A minibinder against the dehydratase FabZ

The starting design was a 79-residue minibinder that set a strand and a helix against its target, the 3-hydroxyacyl-[acyl-carrier-protein] dehydratase FabZ from an Omnitrophica bacterium.

Target sequence: MLTIMQLEKILPQRYPFLLIDRVLNFEENKQLVAIKNVTINEPFFSGHFPNLPVMPGVLILEAMAQAAIILYAQSKHIRKNEVNYYFAKVDVKFKKSVVPGDQVRIEIEAEKMLTKMAITKATASVSGDIVAQGRIAFSIQKTEK

Starting design: DDDPNASIAVVPSLDDKGRPIRELIFRYYGRVVVRMFVDSKGDFVFKFEPLPTSKFLQGIRMLFRLAYRDPEVRAIVEQ

Predicted starting complex, target first:
Amino acid sequence: MLTIMQLEKILPQRYPFLLIDRVLNFEENKQLVAIKNVTINEPFFSGHFPNLPVMPGVLILEAMAQAAIILYAQSKHIRKNEVNYYFAKVDVKFKKSVVPGDQVRIEIEAEKMLTKMAITKATASVSGDIVAQGRIAFSIQKTEK
Amino acid sequence: DDDPNASIAVVPSLDDKGRPIRELIFRYYGRVVVRMFVDSKGDFVFKFEPLPTSKFLQGIRMLFRLAYRDPEVRAIVEQ
């Protein structure tokens, strides 16, 4: 449904930290499904990991947060840099490693979608197995100069 | 590249069962804003105090630079 070109109009992140490749499904104020394809050529593998290349949990969390922000921004018709987003509370657990060759499927469900805040349930999975799950709450403030 | 108002450290702490753990903390303007640790079930957990998402991203950049040089930081990042 949403391509990378469209996502660049919503999110301010760019290479190497724009992590959502595509939005597959979107229901306004309700839910979103997005994907991150993990390849051996990811910049976070360039650090010469000696044993096992894994996608760090902090980046899985960033991808989940980007997906949650896309749900909110598309639902409220917000473009990049029109608002600032603030994490209010994040409680996410990581259950399995993500490695090159995996496609991370990120499902976001709105629990609250208010004018200046959102609470979402976020689930990341690979081939049907949950790799990370939790809640991401954030607040929204209009950008000022 | 390093934000002078931000720091990352690995510190001793206790989990929710009172057992000793090591946690990675991100401080911003002297306040702990992110904690990362492995809980009693072996799950990697993030806990946040309010911060701009752009500052979290800056913290990720710092974390990877430190993890490249510091095995203790790297061990937590690779959870």

All structures and outcomes here come from prediction rather than measurement. The binder's fourth strand ran along a target strand, presenting F44, F46 and F48 to a hydrophobic surface that included target L61, F87, V90 and F94. A loop then crossed target Y86 and F87 into the binder's first helix, which covered target V58 and L59. Each mutant was built on and compared with the best design so far, called the reference.

L63K replaced a leucine in the first helix that rested on target V58. The mutant was predicted to bind far worse. No reliable pose emerged, probably because lysine brought a charge to a nonpolar contact.

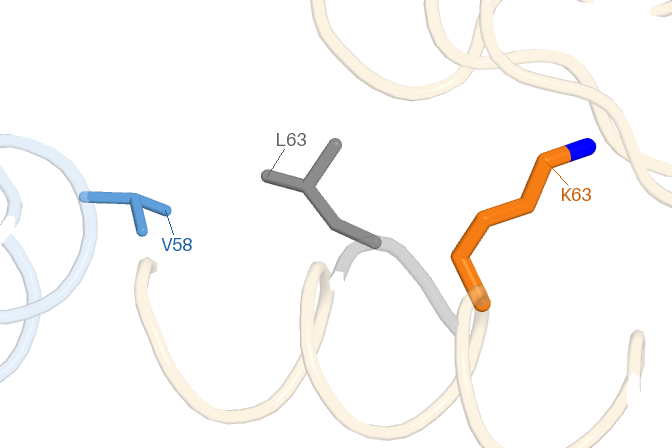
L63K laid onto the earlier design's pose near target V58, with the old side chain gray, the new one orange and target residues blue. Only one of the repeated predictions is pictured each time, with dashes for its possible hydrogen bonds; the text goes by what most predictions agree on, which may be fewer bonds.

T53R changed a threonine early in that helix, which hydrogen-bonded to the backbone of target Y85 and touched Y85, Y86 and F87. Predicted affinity was higher, and this became the reference. Arginine kept the backbone pairing with Y85, reached target I69 and formed a salt bridge with target E62, while binder D43 gained one with target K95. The long side chain likely suited the site by crossing nonpolar surface to deliver its charge to an acid.

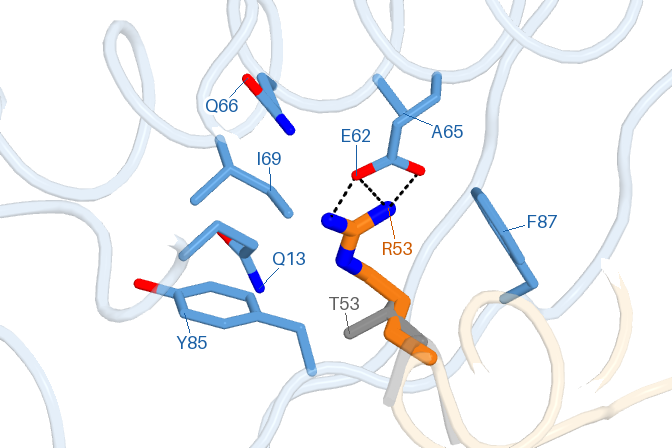
T53R among target residues including E62, I69, Y85 and F87.

F64H altered a helix residue lying against target F44, P56, V58 and L59. The calculation strongly disfavored it and could not place the binder with confidence. Histidine is presumably too polar to stand in for a phenyl ring on this patch.

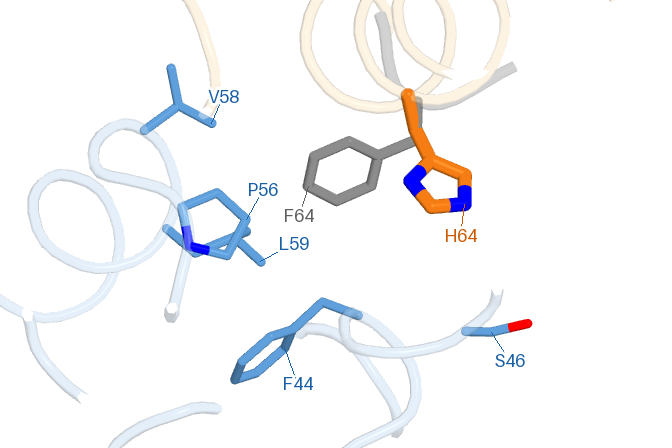
F64H with target F44, S46, P56, V58 and L59.

One turn earlier, I60Y replaced an isoleucine touching target F17, V58 and L59. It was far inferior by the score. There was no trustworthy pose to inspect, but a bulky ring with a hydroxyl may not fit beneath the helix.

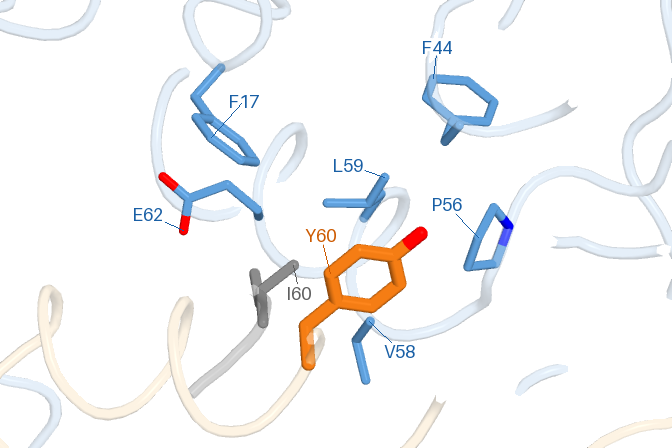
I60Y among target residues including F17, V58 and L59.

On the fourth strand, F48V shortened a side chain that contacted target L61, F87 and V90. The mutant was predicted to bind better and was carried forward. Valine gave up L61 but kept F87, V90 and the backbone hydrogen bond to V90. The contacts alone do not explain the gain, though the preference of beta-branched residues for strands might.

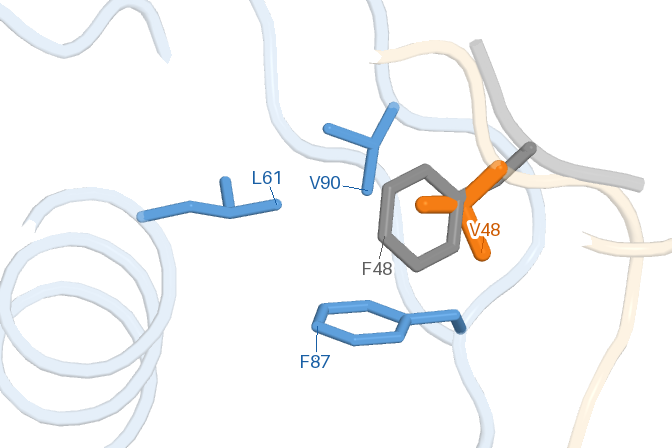
F48V with target L61, F87 and V90.

P52W put tryptophan in place of the loop proline that leaned on target Y86. Predicted affinity was much lower, and the binder's placement became uncertain. Proline may have fixed the turn into the helix, or the indole may have been too large.

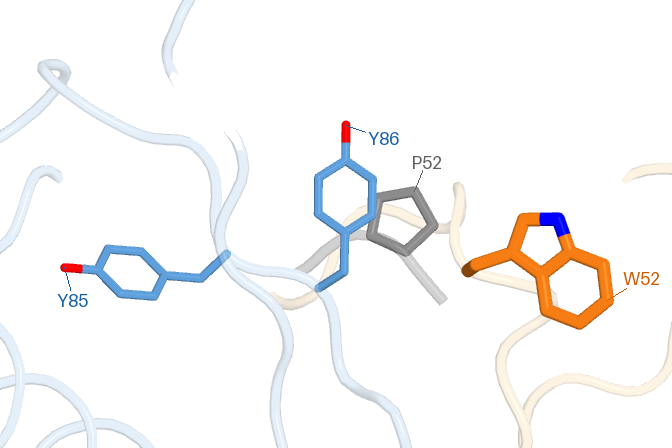
P52W laid onto the earlier design's pose, with target Y85 and Y86.

F56R exchanged a helix phenylalanine nestled among target V58, L61 and F87 for arginine. This was predicted to weaken binding greatly. No dependable complex formed, consistent with the cost of burying a charge among hydrophobic side chains.

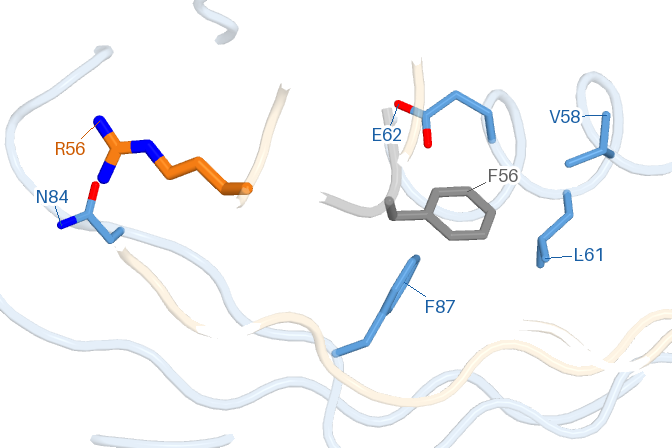
F56R laid onto the earlier design's pose, near target V58, L61, E62 and F87.

L51E changed a loop leucine whose backbone hydrogen-bonded to that of target F87. The mutant was heavily disfavored by the calculation and had no convincing pose. Glutamate can make the same backbone bond, so that contact does not account for the loss.

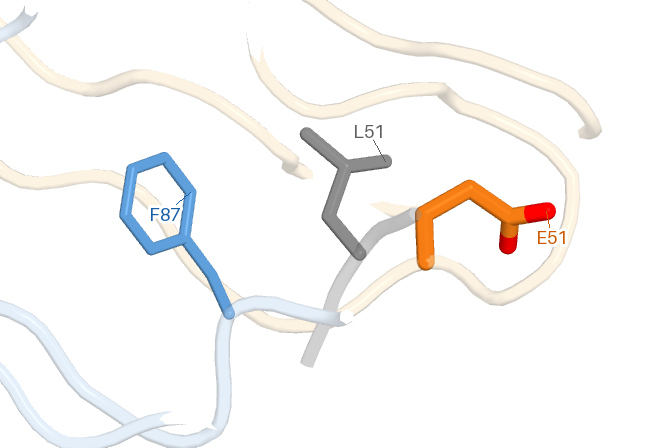
L51E laid onto the earlier design's pose beside target F87.

L51S put a small, neutral residue at the same position, opposite the backbone of target F87. It too was predicted to bind far worse, again without a reliable pose. Charge alone therefore cannot explain both results, and leucine's nonpolar bulk may have helped shape the loop.

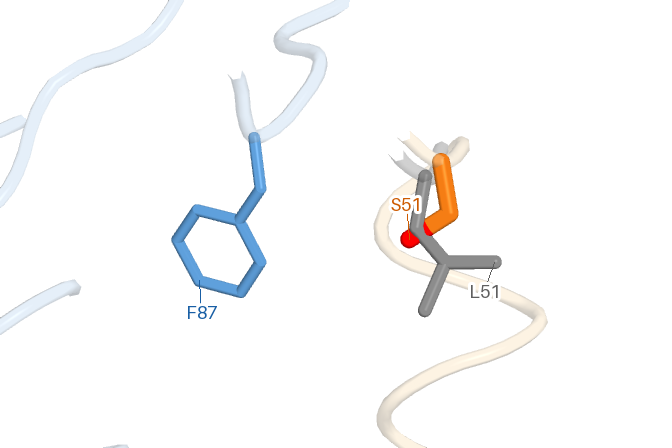
L51S beside target F87.

F46I replaced a strand phenylalanine that touched target G57, V58, L61 and F94 and paired with the backbone of V92. It was far superior by the score and became the reference, joining T53R and F48V. Isoleucine kept all of these except G57, while binder M36 now met target V58 and binder E49 formed a salt bridge with target K89. A smaller, strand-favoring side chain probably let the surrounding surfaces settle together.

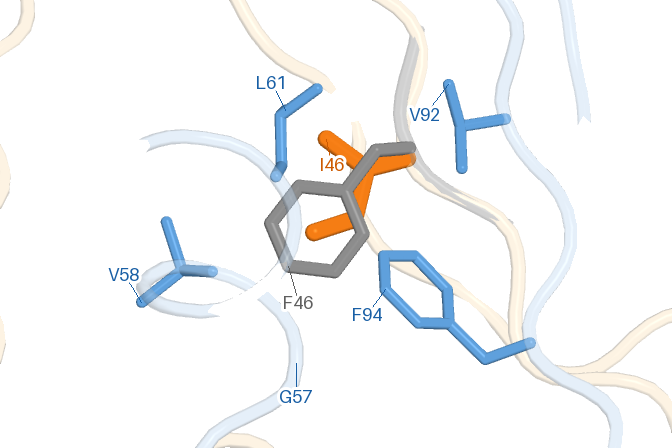
F46I with target G57, V58, L61, V92 and F94.

Y68V trimmed a tyrosine late in the first helix that lay against target H48. Predicted affinity was essentially unchanged, so the reference stood. Valine still reached H48, suggesting that the ring added little.

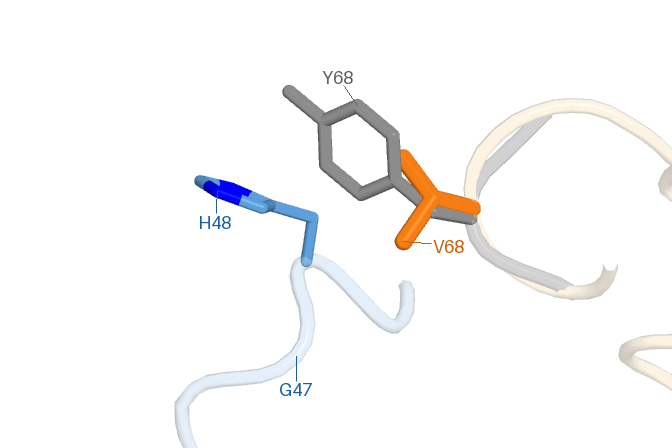
Y68V with target G47 and H48.

F56R was then made in the current reference, where the phenylalanine still contacted target V58, L61 and F87. The mutant was predicted to bind much worse. The binder shifted, with arginine touching target Y86 and hydrogen-bonding to target S139, and the backbone bond from binder L51 to target F87 was lost. A new polar contact apparently could not repay leaving the hydrophobic site.

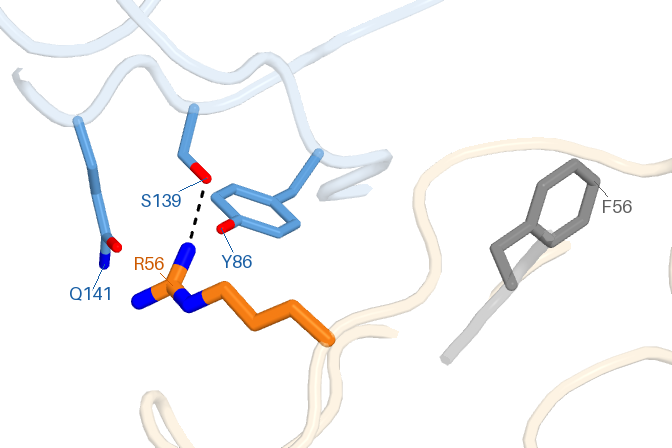
F56R with the old binder laid onto the new pose, near target Y86, S139 and Q141.

V48D placed an acid where the strand valine met target F87 and V90. Predicted affinity was far lower, with no well-defined pose. Aspartate is close to valine in size, so its charge and poor strand propensity are the likelier causes.

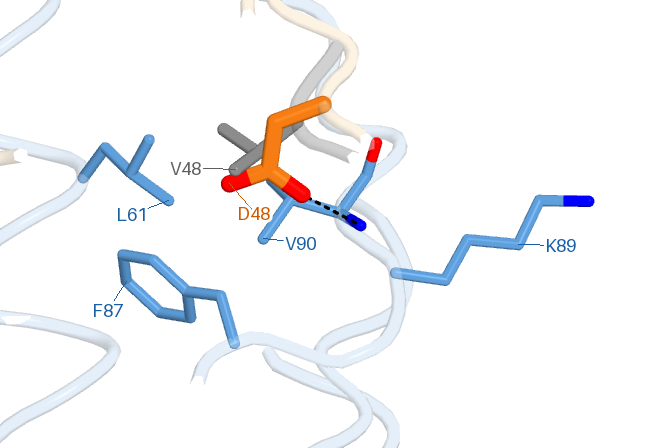
V48D with target L61, F87, K89 and V90.

F44Y added a hydroxyl to the binder phenylalanine that engaged target F94 through both packing and a backbone hydrogen bond. The calculation rated it about level with the reference, which was retained. Both interactions persisted, so the hydroxyl seems to have been accommodated without adding anything.

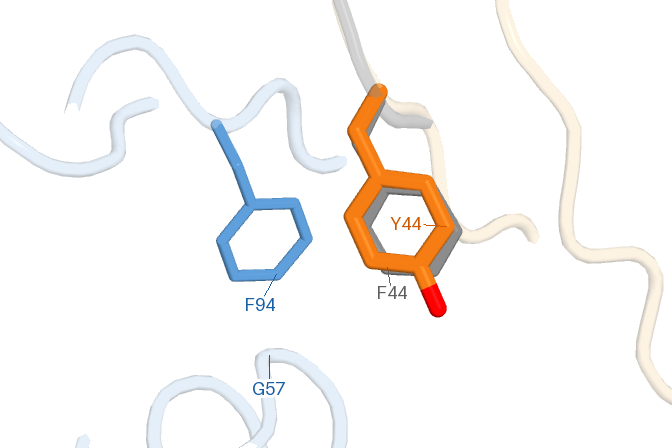
Binder F44Y with target G57 and F94.

A67W enlarged a helix alanine that touched target F49. It was inferior by the score. Tryptophan lay against target G47 and H48 instead, and binder Y68 lost its contact with H48. The large ring probably displaced existing packing more than it added to it.

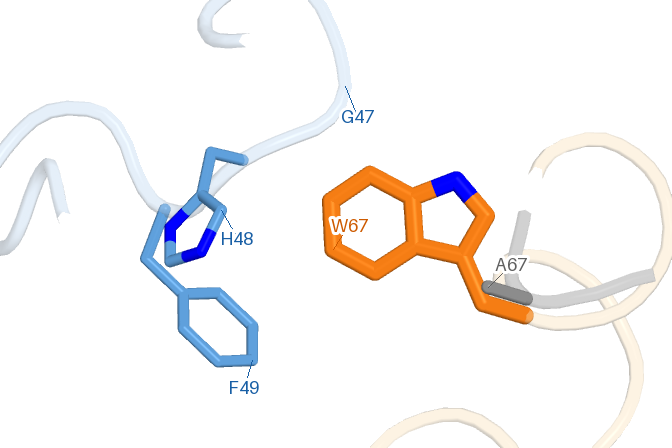
A67W with target G47, H48 and F49.

F56G removed the side chain that sat among target V58, L61 and F87. The substitution was predicted to weaken binding severely. Glycine only grazed target Y86 and F87, and the binder moved, losing the contacts its L51 and P52 had made with them. Together with the arginine results, this suggests that the phenyl ring anchored the pose, although glycine may also have destabilized the helix.

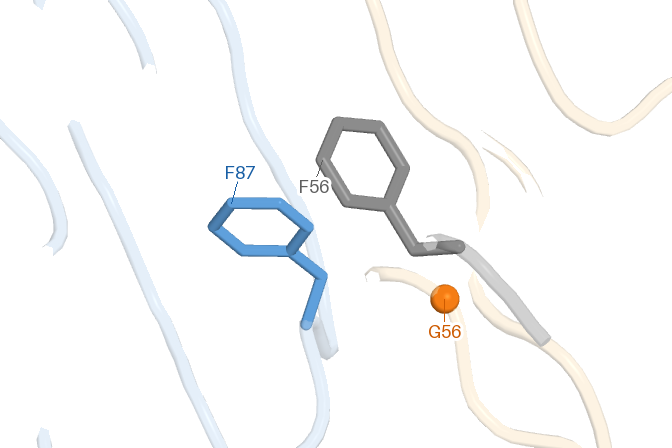
F56G with the old binder laid onto the new pose, beside target F87.

On the third strand, D39K reversed the charge of an aspartate that formed a salt bridge with target K93. The mutant was predicted to bind worse. Lysine found no lasting partner, and the bridge from binder D43 to target K95 also disappeared. Repulsion from these target lysines is a plausible cause.

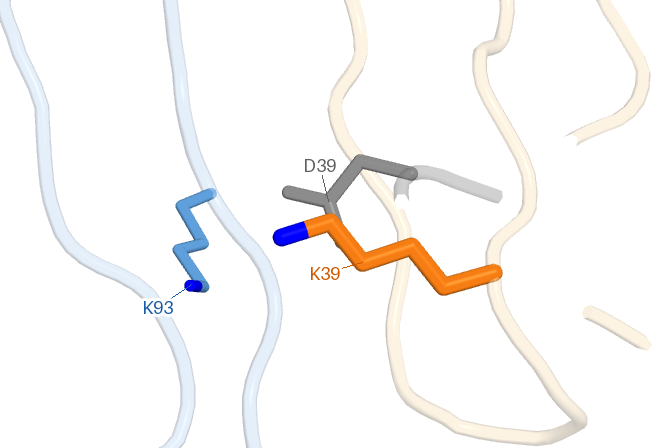
D39K with target K93.

D43M replaced the fourth-strand aspartate that lay against target K95 and paired with its charge. Predicted binding hardly changed, and the reference stayed. Methionine rested along target K93 and K95, where packing on their aliphatic stems may have offset the lost salt bridge.

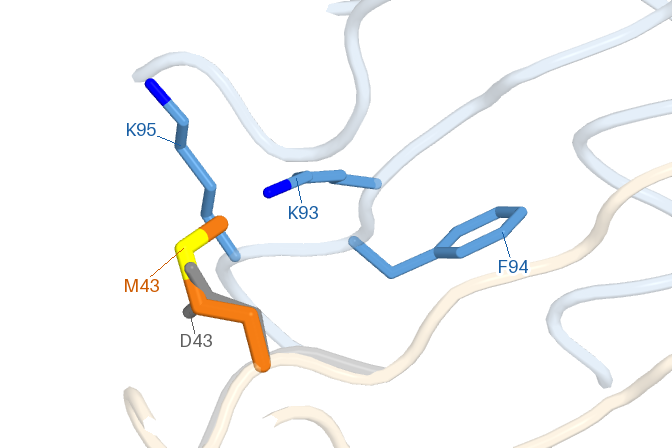
D43M with target K93, F94 and K95.

The best design overall was F46I+F48V+T53R, which had a confidently modelled interface and was predicted to bind far better than the start.

Final design: DDDPNASIAVVPSLDDKGRPIRELIFRYYGRVVVRMFVDSKGDFVIKVEPLPRSKFLQGIRMLFRLAYRDPEVRAIVEQ

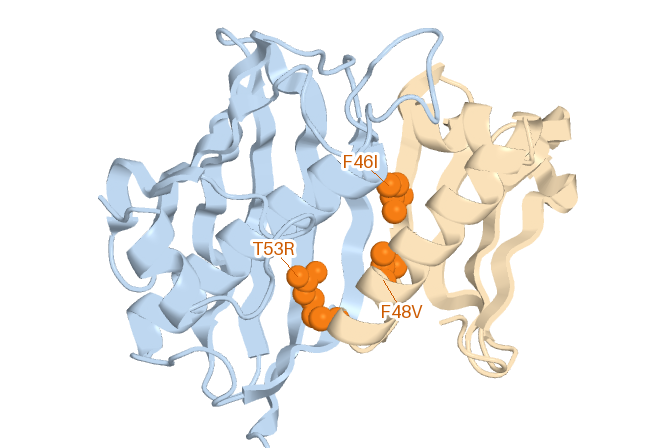
The whole final complex, with the target pale blue, the binder pale orange and side chains that differ from the start as orange spheres.

Against this target, the predictions favor a binder strand paired with the backbone of target V90, V92 and F94, carrying compact, branched hydrophobic residues at binder positions 46 and 48 and either phenylalanine or tyrosine at 44. They favor a nonpolar helix face, binder F56, I60, L63 and F64, around target V58, with leucine and proline kept at loop positions 51 and 52. Charges are favored where they have partners, notably binder R53 with target E62 and binder D39 with target K93, while positions 43 and 68 allow some latitude. The calculations argue against charged or more polar residues at binder positions 48, 51, 56, 63 and 64, large aromatic rings at 52, 60 and 67, removal of the ring at 56, and a positive charge at 39.